# Nanobody variants against the restriction enzyme MthTI

The starting design was a 119-residue nanobody (VHH) that sat across strands and adjoining loops near the C-terminus of MthTI, a type II restriction enzyme from Methanothermobacter thermautotrophicus. Every structure and effect described here came from computational prediction, and none was measured.

Target sequence: MSNLLQAIMNIKSIQERNLGSYKGVQDSKNRMNQMGVTLEVFLKDAFCNTFDIENKDLVYSEYFSYLGNQNNPPDMILKGGDAVEVKKITGIKTSIQLNSSYPKSKLFVSDSRITEACKNCEDWEVKDIIYAIGTIPNRVLKLMFFVYGDCYAASPSIYQRIVEEVKGGLHSTGLEFSETNELGRINRVDPLGITDLRVRGMWIIKHPIKVFKNIIPPESIKNNNFNLIALMKAEKYKQFPKKDRKRIEAEDNIEVTDVKIKDPDNPAKLLDSVLVRYDEI

Starting nanobody sequence: EVQLVESGGGVVQPGGSLRLSCAASGFTFSKYWMSWVRQAPGKGPEWVSHISGKETYTYYADSVKGRFTISRDNSKNTLYLQMNSLRPEDTALYYCARWSYGDTMDQSSSQGTLVTVSS

This is the structural model for those sequences.
């Protein structure tokens, strides 16, 4: 069974192997590009430790209960473990597009946006979700940020109230609406009746570097060749196997530290959390 | 209860050196990144330096890079800032901090330690 701590240690290992083989030559800072893979494949290999294996799909089937598509969250589910949603972005100034799915603090089997295959991949009702956000300027992975949804997104009711208010406002316009999973759809708005207006939510969220700037100073990021950052509640960290926690805490180039973050549901409340850092200078 | 007590400030001429200390208590010191923050008269707080729990990583504001050195002794629960080649613009009240969310550093009841650089 794989988990985020194992993935972090596997990423560190592949990064250090590339640096360790360097002798007065090669700049190896574009590891994902040198392997010719997408961010999703890089992350699957991180969880499975399959960076150099030819028959990856066989190993993937042993570690994942679900591998997704572009249109439906999540991108993957670890067997008996967390869901992972992968986001690729070119820089930290651009908000991350979530499209028609508001950000999730947890993944629920009842979520209307997940596939039937995802609902049936295991016997589950709720899972933790990892937002795996790769910042890739000029096709070079500079920052890999893993943040759990319950550190980053509010509870579903907060977003659902906004959706209900917007739908209510649209209906008060007096226009006739059709049934839809979107915020609204107004058919035949032109005299020929050949034009429909689709009203869709385009949810965006600030990059976690901006959200958590007070536990990750910009100076600790801007000049490094690569940064890996993971953020989770202290209670989530303690749920990982003790063996994995002891291994990652013992790694010379990994810093596992305590931080406090504001509760996404109530900014007056602080949550005990764990910050994991691997900085490649 | 978290307490952070700064010491080592004083008056020094330009080009001089000072070493600041921060005694920490009330928490597991080695589990936290620690920072130095300064506030010049009439200005807002400015982050100066940051050090990881195991001392693997240190980071500096561009204005102090090469002149200041952050360090810690986890056996003594003490954070240090060695300040060399001091300039008049380094004049400020210096605080140590354990991080929290927002722009407010998690600070003790200490008032910091004053560094004055003047001829």
């Amino acid at each position: 069974m794989s988990n985020l701590l194992q993935a972090i240690m596997n990423i560190k290992s592949i990064q250090e192997r590339n640096l360790g083989s360097y002798k007065g030559v090669q700049d190896s800072k574009n590891r994902m590009n040198q392997m010719g893979v997408t961010l999703e494949v890089f992350l699957k290999d991180a969880f499975c430790n399959t960076f150099d294996i030819e028959n990856k799909d066989l190993v993937y089937s042993e570690y994942f209960s679900y591998l997704g598509n572009q249109n439906n969250p999540p991108d993957m589910i670890l067997k008996g473990g967390d869901a992972v949603e992968v986001k690729k972005i070119t820089g930290i100034k651009t908000s991350i597009q979530l499209n028609s799915s508001y950000p999730k603090s947890k993944l629920f089997v009842s979520d209307s946006r997940i596939t039937e295959a995802c609902k049936n991949c295991e016997d589950w009702e709720v899972k933790d979700i990892i937002y795996a956000i790769g910042t890739i300027p000029n096709r070079v992975l500079k920052l890999m940020f893993f943040v759990y949804g319950d550190c980053y997104a509010a509870s579903p009711s907060i977003y659902q109230r906004i959706v209900e208010e917007v739908k209510g406002g649209l209906h008060s316009t007096g226009l006739e609406f059709s049934e839809t999973n979107e915020l609204g759809r107004i058919n035949r708005v032109d005299p020929l009746g050949i034009t429909d207006l689709r009203v869709r939510g385009m949810w965006i969220i600030k990059h976690p570097i901006k959200v958590f700037k007070n536990i990750i100073p910009p100076e600790s990021i801007k000049n490094n060749n690569f940064n890996l950052i993971a953020l989770m509640k202290a209670e989530k960290y303690k749920q990982f196997p003790k063996k994995d926690r002891k291994r990652i805490e013992a790694e010379d180039n990994i810093e596992v530290t305590d931080v406090k973050i504001k509760d996404p549901d109530n900014p007056a409340k602080l949550l005990d959390s764990v910050l994991v850092r691997y900085d490649e200078i | 209860e978290v307490q952070l007590v700064e010491s080592g400030g004083g008056v020094v001429q330009p080009g001089g050196s000072l070493r600041l200390s921060c005694a920490a208590s009330g928490f597991t010191f080695s589990k936290y990144w620690m920072s130095w923050v300064r506030q010049a008269p009439g200005k807002g707080p400015e982050w100066v330096s940051h050090i990881s729990g195991k001392e693997t990583y240190t980071y500096y504001a561009d204005s102090v890079k090469g002149r200041f050195t952050i360090s810690r002794d986890n056996s003594k629960n003490t954070l240090y800032l060695q300040m060399n080649s001091l300039r008049p613009e380094d004049t400020a009240l210096y605080y140590c901090a354990r991080w929290s969310y927002g722009d407010t550093m998690d600070q003790s009841s200490s008032q910091g330690t004053l560094v004055t650089v003047s001829s």

Residues were numbered sequentially along each chain, without an antibody numbering scheme. The nanobody's second binding loop, CDR2, gathered around target E255, which took hydrogen bonds from S52, G53, K54 and T56. Binder Y57 and Y59 both reached target D279. In CDR1, K31 and Y32 lay against target D258, and W33 against T257 and R277. Binder W47, H50 and W99 covered the target stretch from N214 to E219, while Y101, in CDR3, rested on target K262.

## CDR2 and the strand around target E255

The double mutation S52N/Y57Q made predicted binding far weaker than that of the starting design. Binder S52 had hydrogen-bonded to target E255. Y57 had laid its ring against target N253, E255 and D279 while bonding to the backbone of N253 and D279. The mutant could not be placed reliably, so its contacts were unknown. Asparagine may have crowded the serine's site, or glutamine may have been a poor substitute for the ring, but the two effects could not be separated. Neither mutation was kept.

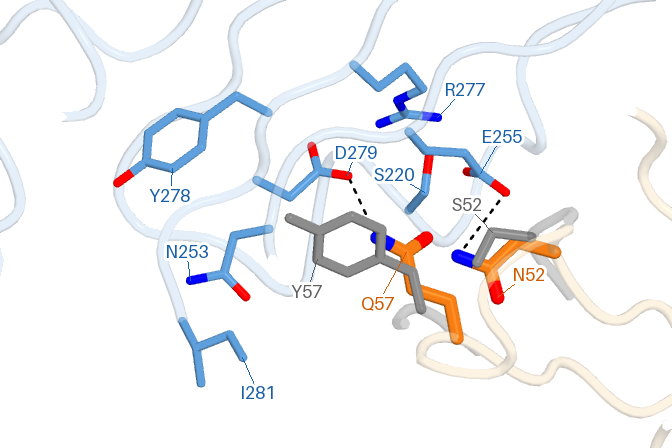
Binder mutations S52N/Y57Q, with old side chains in gray, new ones in orange, and target residues including N253, E255 and D279 in blue. Each close-up shows one of several predicted models, with close polar atoms joined by dashes; the description keeps to bonds found in a majority of the models.

With E55G/T56S, computed binding went up, and this design became the running best. Binder position 55 only grazed target E255, whether as glutamate or glycine. S56 kept the threonine's backbone and side-chain hydrogen bonds to E255 but no longer leaned on target N253, and binder Y59 gained contact with target E219. Removing a negative charge beside an acidic surface plausibly helped, and the smaller residues may also have let the loop settle more easily. Neither mutation was tested alone, so the gain belonged to the pair.

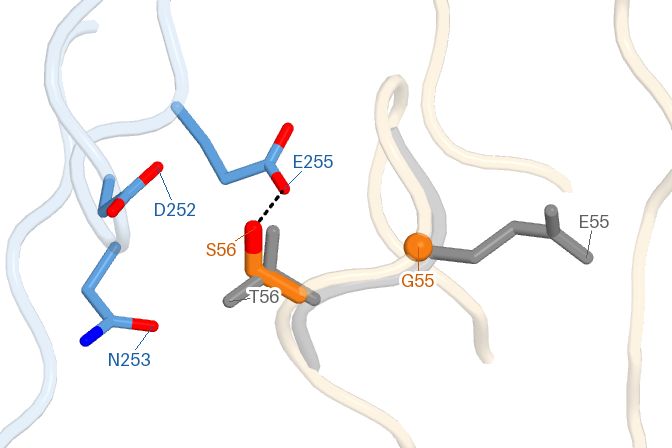
Binder mutations E55G/T56S beside target D252, N253 and E255.

Y57H was expected to hurt badly and was not carried forward. In the running best, the tyrosine bridged the backbones of target N253 and D279 and lay against E255; with histidine, the complex had no dependable arrangement. Histidine is aromatic and can form hydrogen bonds, but it is shorter and probably could not reach as far as the tyrosine hydroxyl. A change at this position alone was thus enough for a large predicted loss.

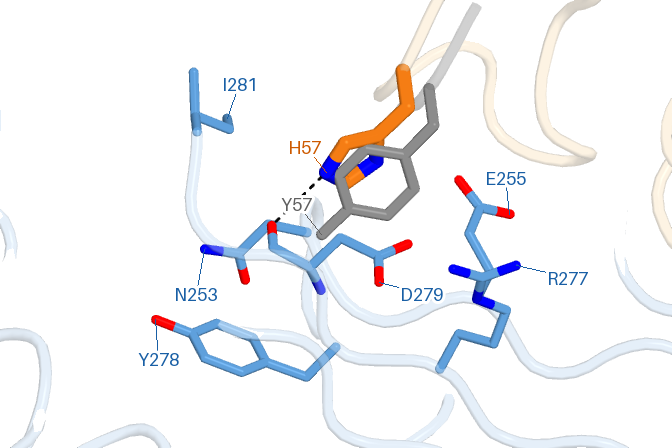
Binder mutation Y57H among target N253, E255, R277 and D279.

## The surface around target P217 and S220

Predicted binding was weaker with W99Y, so the tryptophan stayed. It had spread over target N214, I215 and P217 and hydrogen-bonded to the I215 backbone. Tyrosine still touched I215 and P217 but lost that bond and the N214 contact. Hydrogen bonds from binder Y59 to target N224 and from binder Y101 to target K262 also disappeared. This target loop appeared to suit the broad indole ring and the position of its NH donor, which tyrosine does not reproduce.

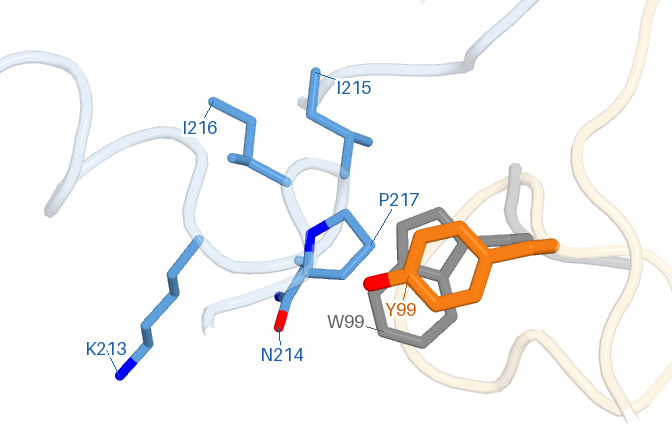
Binder mutation W99Y against the target segment from K213 to P217.

Y59V sent computed binding sharply down, leaving the running best unchanged. The tyrosine had rested on target E219 and S220 and formed hydrogen bonds with N224 and D279. No trustworthy placement emerged for the valine design. A short, branched, nonpolar side chain probably could not span the gap that the ring had filled.

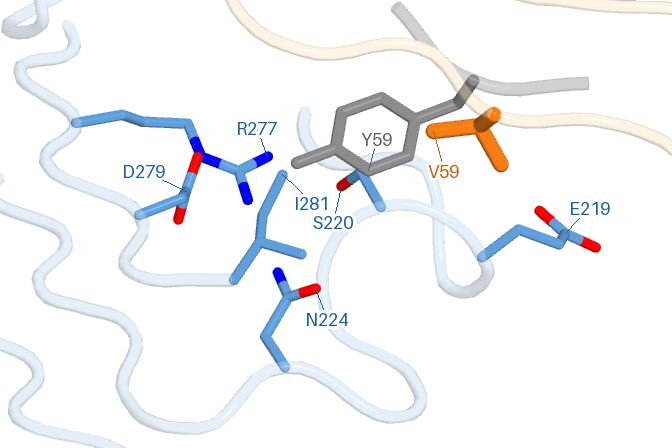
Binder mutation Y59V with target E219, S220, N224 and D279.

H50Y left predicted binding about the same and was not adopted. The histidine lay against target P217, and tyrosine kept that contact while extending to P218. Aromatic rings often sit well on proline, but here the extra contact brought no evident benefit.

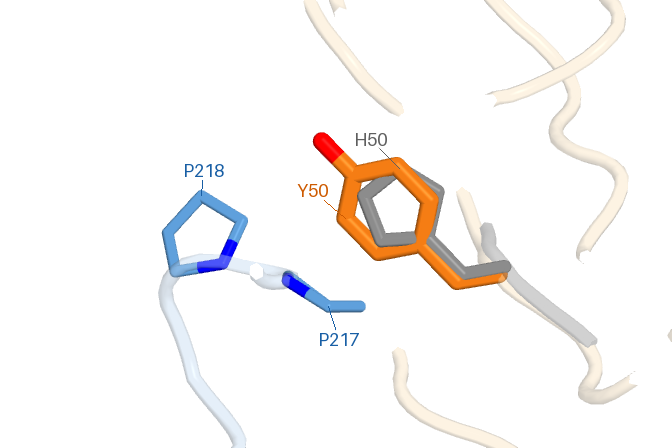
Binder mutation H50Y next to target P217 and P218.

For S56T/Y59F, predicted binding was much weaker, and both mutations were set aside. Binder S56 had been bonded to target E255, and Y59 to target N224 and D279, but the new complex was too uncertain for its contacts to be read. Threonine at position 56 had been compatible with the starting interface, which pointed suspicion at Y59F, since phenylalanine lacks the hydroxyl for such bonds. That remained an inference, because Y59F was not tested alone.

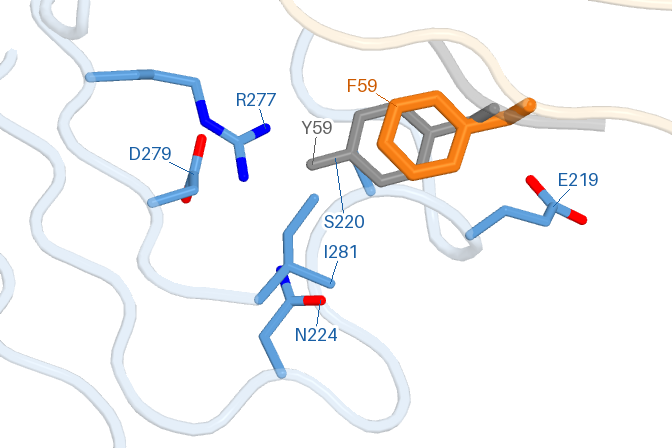
The binder's Y59F mutation with target E219, S220, N224 and D279.

H50R was expected to help, and it joined E55G/T56S in the running best. Arginine preserved the contact with target P217 and added a salt bridge to E219. Elsewhere, the backbone of binder G55 gained a hydrogen bond to target E255, and binder Y101 exchanged its bond to target K262 for one to N214. Binder Y57 stopped leaning on target N253, and Y59 lost its bond to target N224, so that bond was evidently dispensable in this setting. Histidine, tyrosine and arginine all reached P217, which made the charge pairing the likeliest source of the gain.

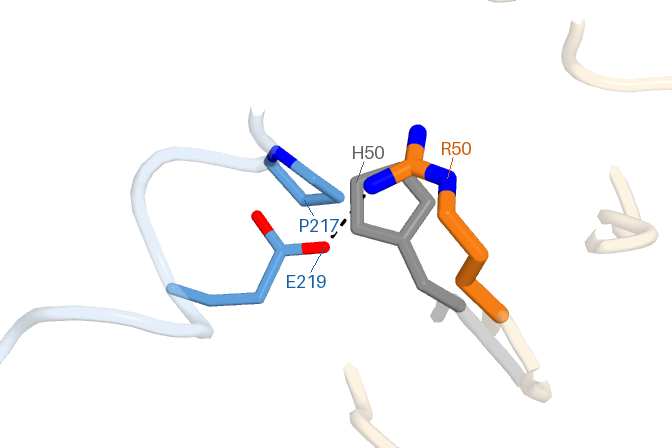
Binder mutation H50R next to target P217 and E219.

## The tip of CDR2

Computed binding fell steeply with K54Y, and the lysine was retained. It had hydrogen-bonded to the backbone of target E249, E251 and I254, where a helix gives way to a loop, while its own backbone bonded to E255. The tyrosine design found no convincing position on the target. A flexible chain ending in an ammonium group suits a cluster of backbone carbonyls, and a rigid, neutral ring presumably could not fill that role.

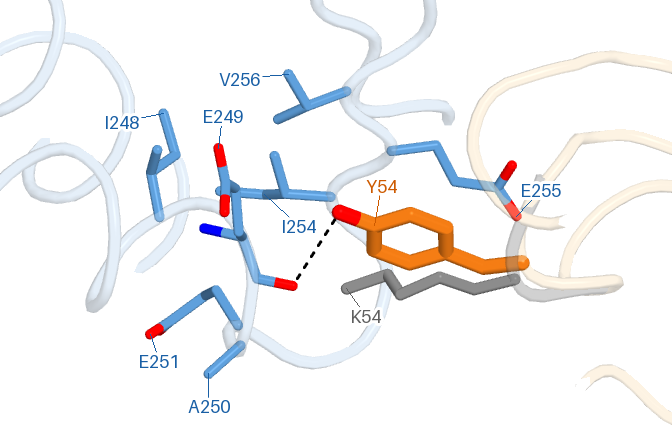
Binder mutation K54Y with target E249, E251, I254 and E255.

G55H made no appreciable difference to computed binding, so glycine stayed. The glycine's backbone hydrogen bond to target E255 gave way to a glancing contact from histidine. Because the larger residue was tolerated, this position did not seem to depend on glycine's size or flexibility. That was consistent with the earlier E55G/T56S gain owing something to the removal of negative charge, without proving it.

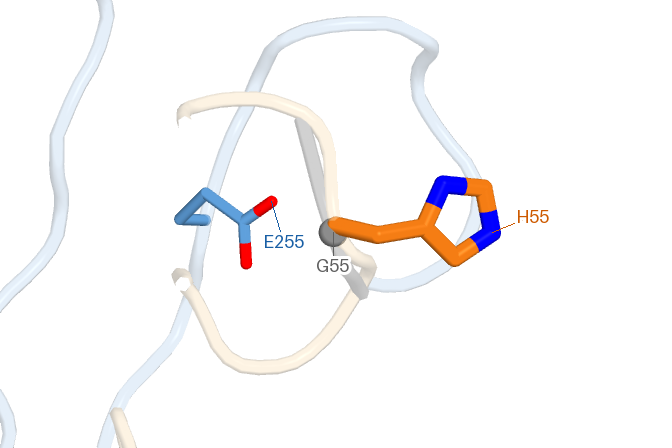
Binder mutation G55H beside target E255.

With G53Y, predicted binding became far weaker, and the mutation was dropped. G53 had bonded to target E255 through its backbone, whereas the mutant's placement was too doubtful to interpret. The loop probably approached the target too closely here to leave room for a ring, or needed a backbone shape that glycine adopts more readily.

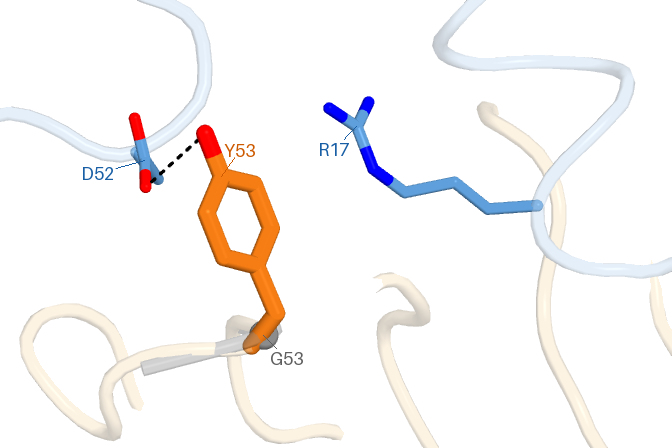
Binder mutation G53Y, with the previous binder laid onto the new pose and target R17 and D52 drawn.

## CDR3 and the edge at target D279

S100E strengthened predicted binding and was carried into the running best. The serine had made a backbone-to-backbone hydrogen bond with target K260. Glutamate kept that bond and also settled against the lysine. The added packing may explain the gain, perhaps with some attraction between the opposite charges, although no salt bridge was modelled.

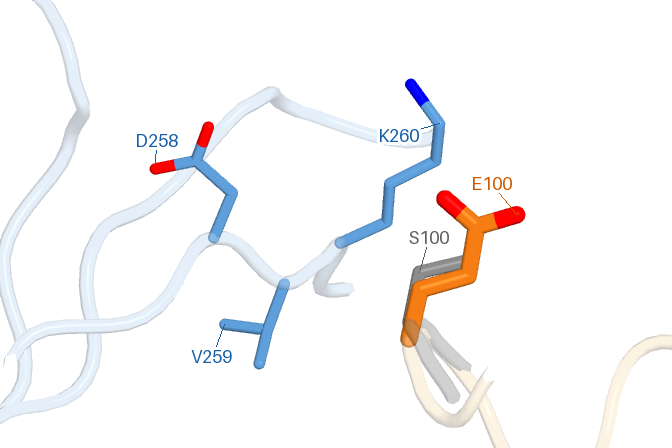
Binder mutation S100E alongside target D258, V259 and K260.

The pair Y57R/G102H drove computed binding far down and was not kept. R57 formed a salt bridge with target D279 and touched I281, but gave up the tyrosine's bonds to the N253 and D279 backbones and its contact with E255. H102, like the glycine before it, bonded to target N214 through its backbone. Binder G55 and S56 lost their backbone bonds to E255, and S56 its packing there. New hydrogen bonds from binder W33 to target T257 and from binder Y101 to target K262 did not compensate. The disturbed CDR2 contacts and the earlier Y57H result suggested Y57R as the main cause, though G102H could have contributed.

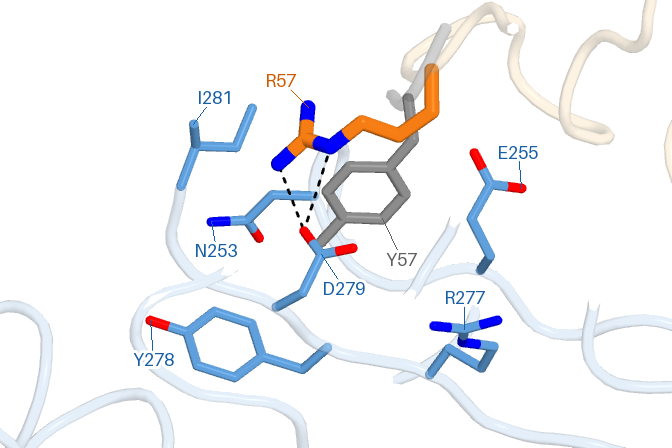
The binder's Y57R mutation among target N253, E255, D279 and I281.

Y101S was expected to hurt severely, and the running best stood. The tyrosine had nestled among target N214, K260, K262 and L270, with a hydrogen bond to N214. Serine merely brushed N214, I215 and K260, and a hydrogen bond gained between binder Y59 and target D279 did not offset the loss. The ring had probably supplied a broad surface for the leucine and the aliphatic parts of the lysines, which serine was too small to replace.

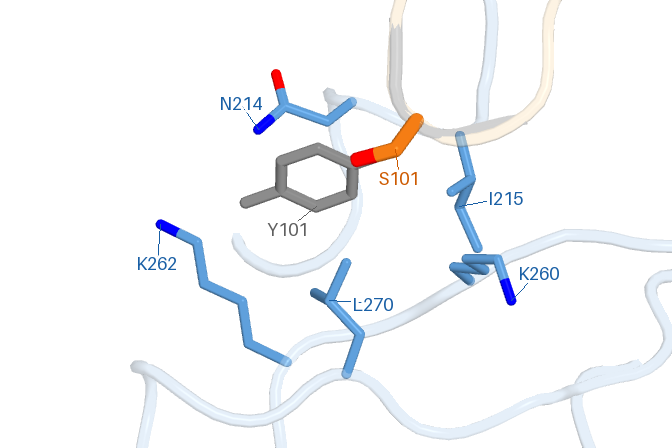
Binder mutation Y101S with target N214, I215, K260, K262 and L270.

## The whole interface

The best design overall carried H50R/E55G/T56S/S100E. Its predicted binding was far stronger than that of the starting design, and its interface was modelled with confidence.

Final nanobody sequence: EVQLVESGGGVVQPGGSLRLSCAASGFTFSKYWMSWVRQAPGKGPEWVSRISGKGSYTYYADSVKGRFTISRDNSKNTLYLQMNSLRPEDTALYYCARWEYGDTMDQSSSQGTLVTVSS

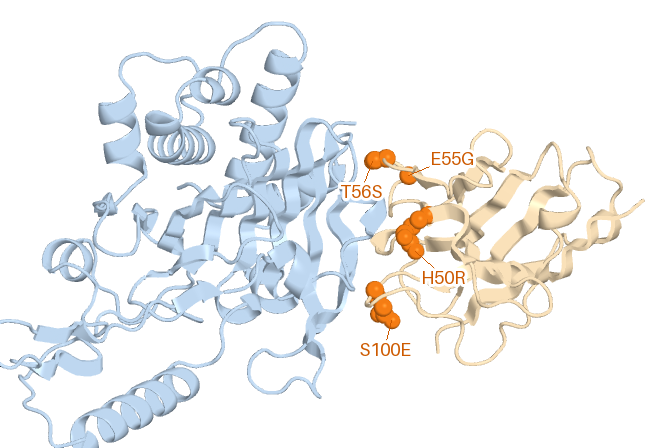
The final complex, with the target in pale blue, the binder in pale orange, and the side chains that differ from the start as orange spheres.

The predictions favored a compact CDR2 that surrounded target E255 with hydrogen bonds, using serines at binder positions 52 and 56, glycine at 53, and glycine or histidine at 55. Beside these, they favored lysine at 54 to meet the target backbone and tyrosines at 57 and 59. In CDR3, large aromatic residues carried the packing, with W99 on the target's N214 to P217 loop and Y101 among target N214, K260, K262 and L270. Charge was best matched locally, with arginine at binder position 50 facing target E219 and glutamate at 100 alongside target K260.

The changes to avoid, by these predictions, were a bulky ring at binder position 53 or 54, smaller side chains at 59, 99 or 101, and replacement of Y57, even by a residue offering a salt bridge.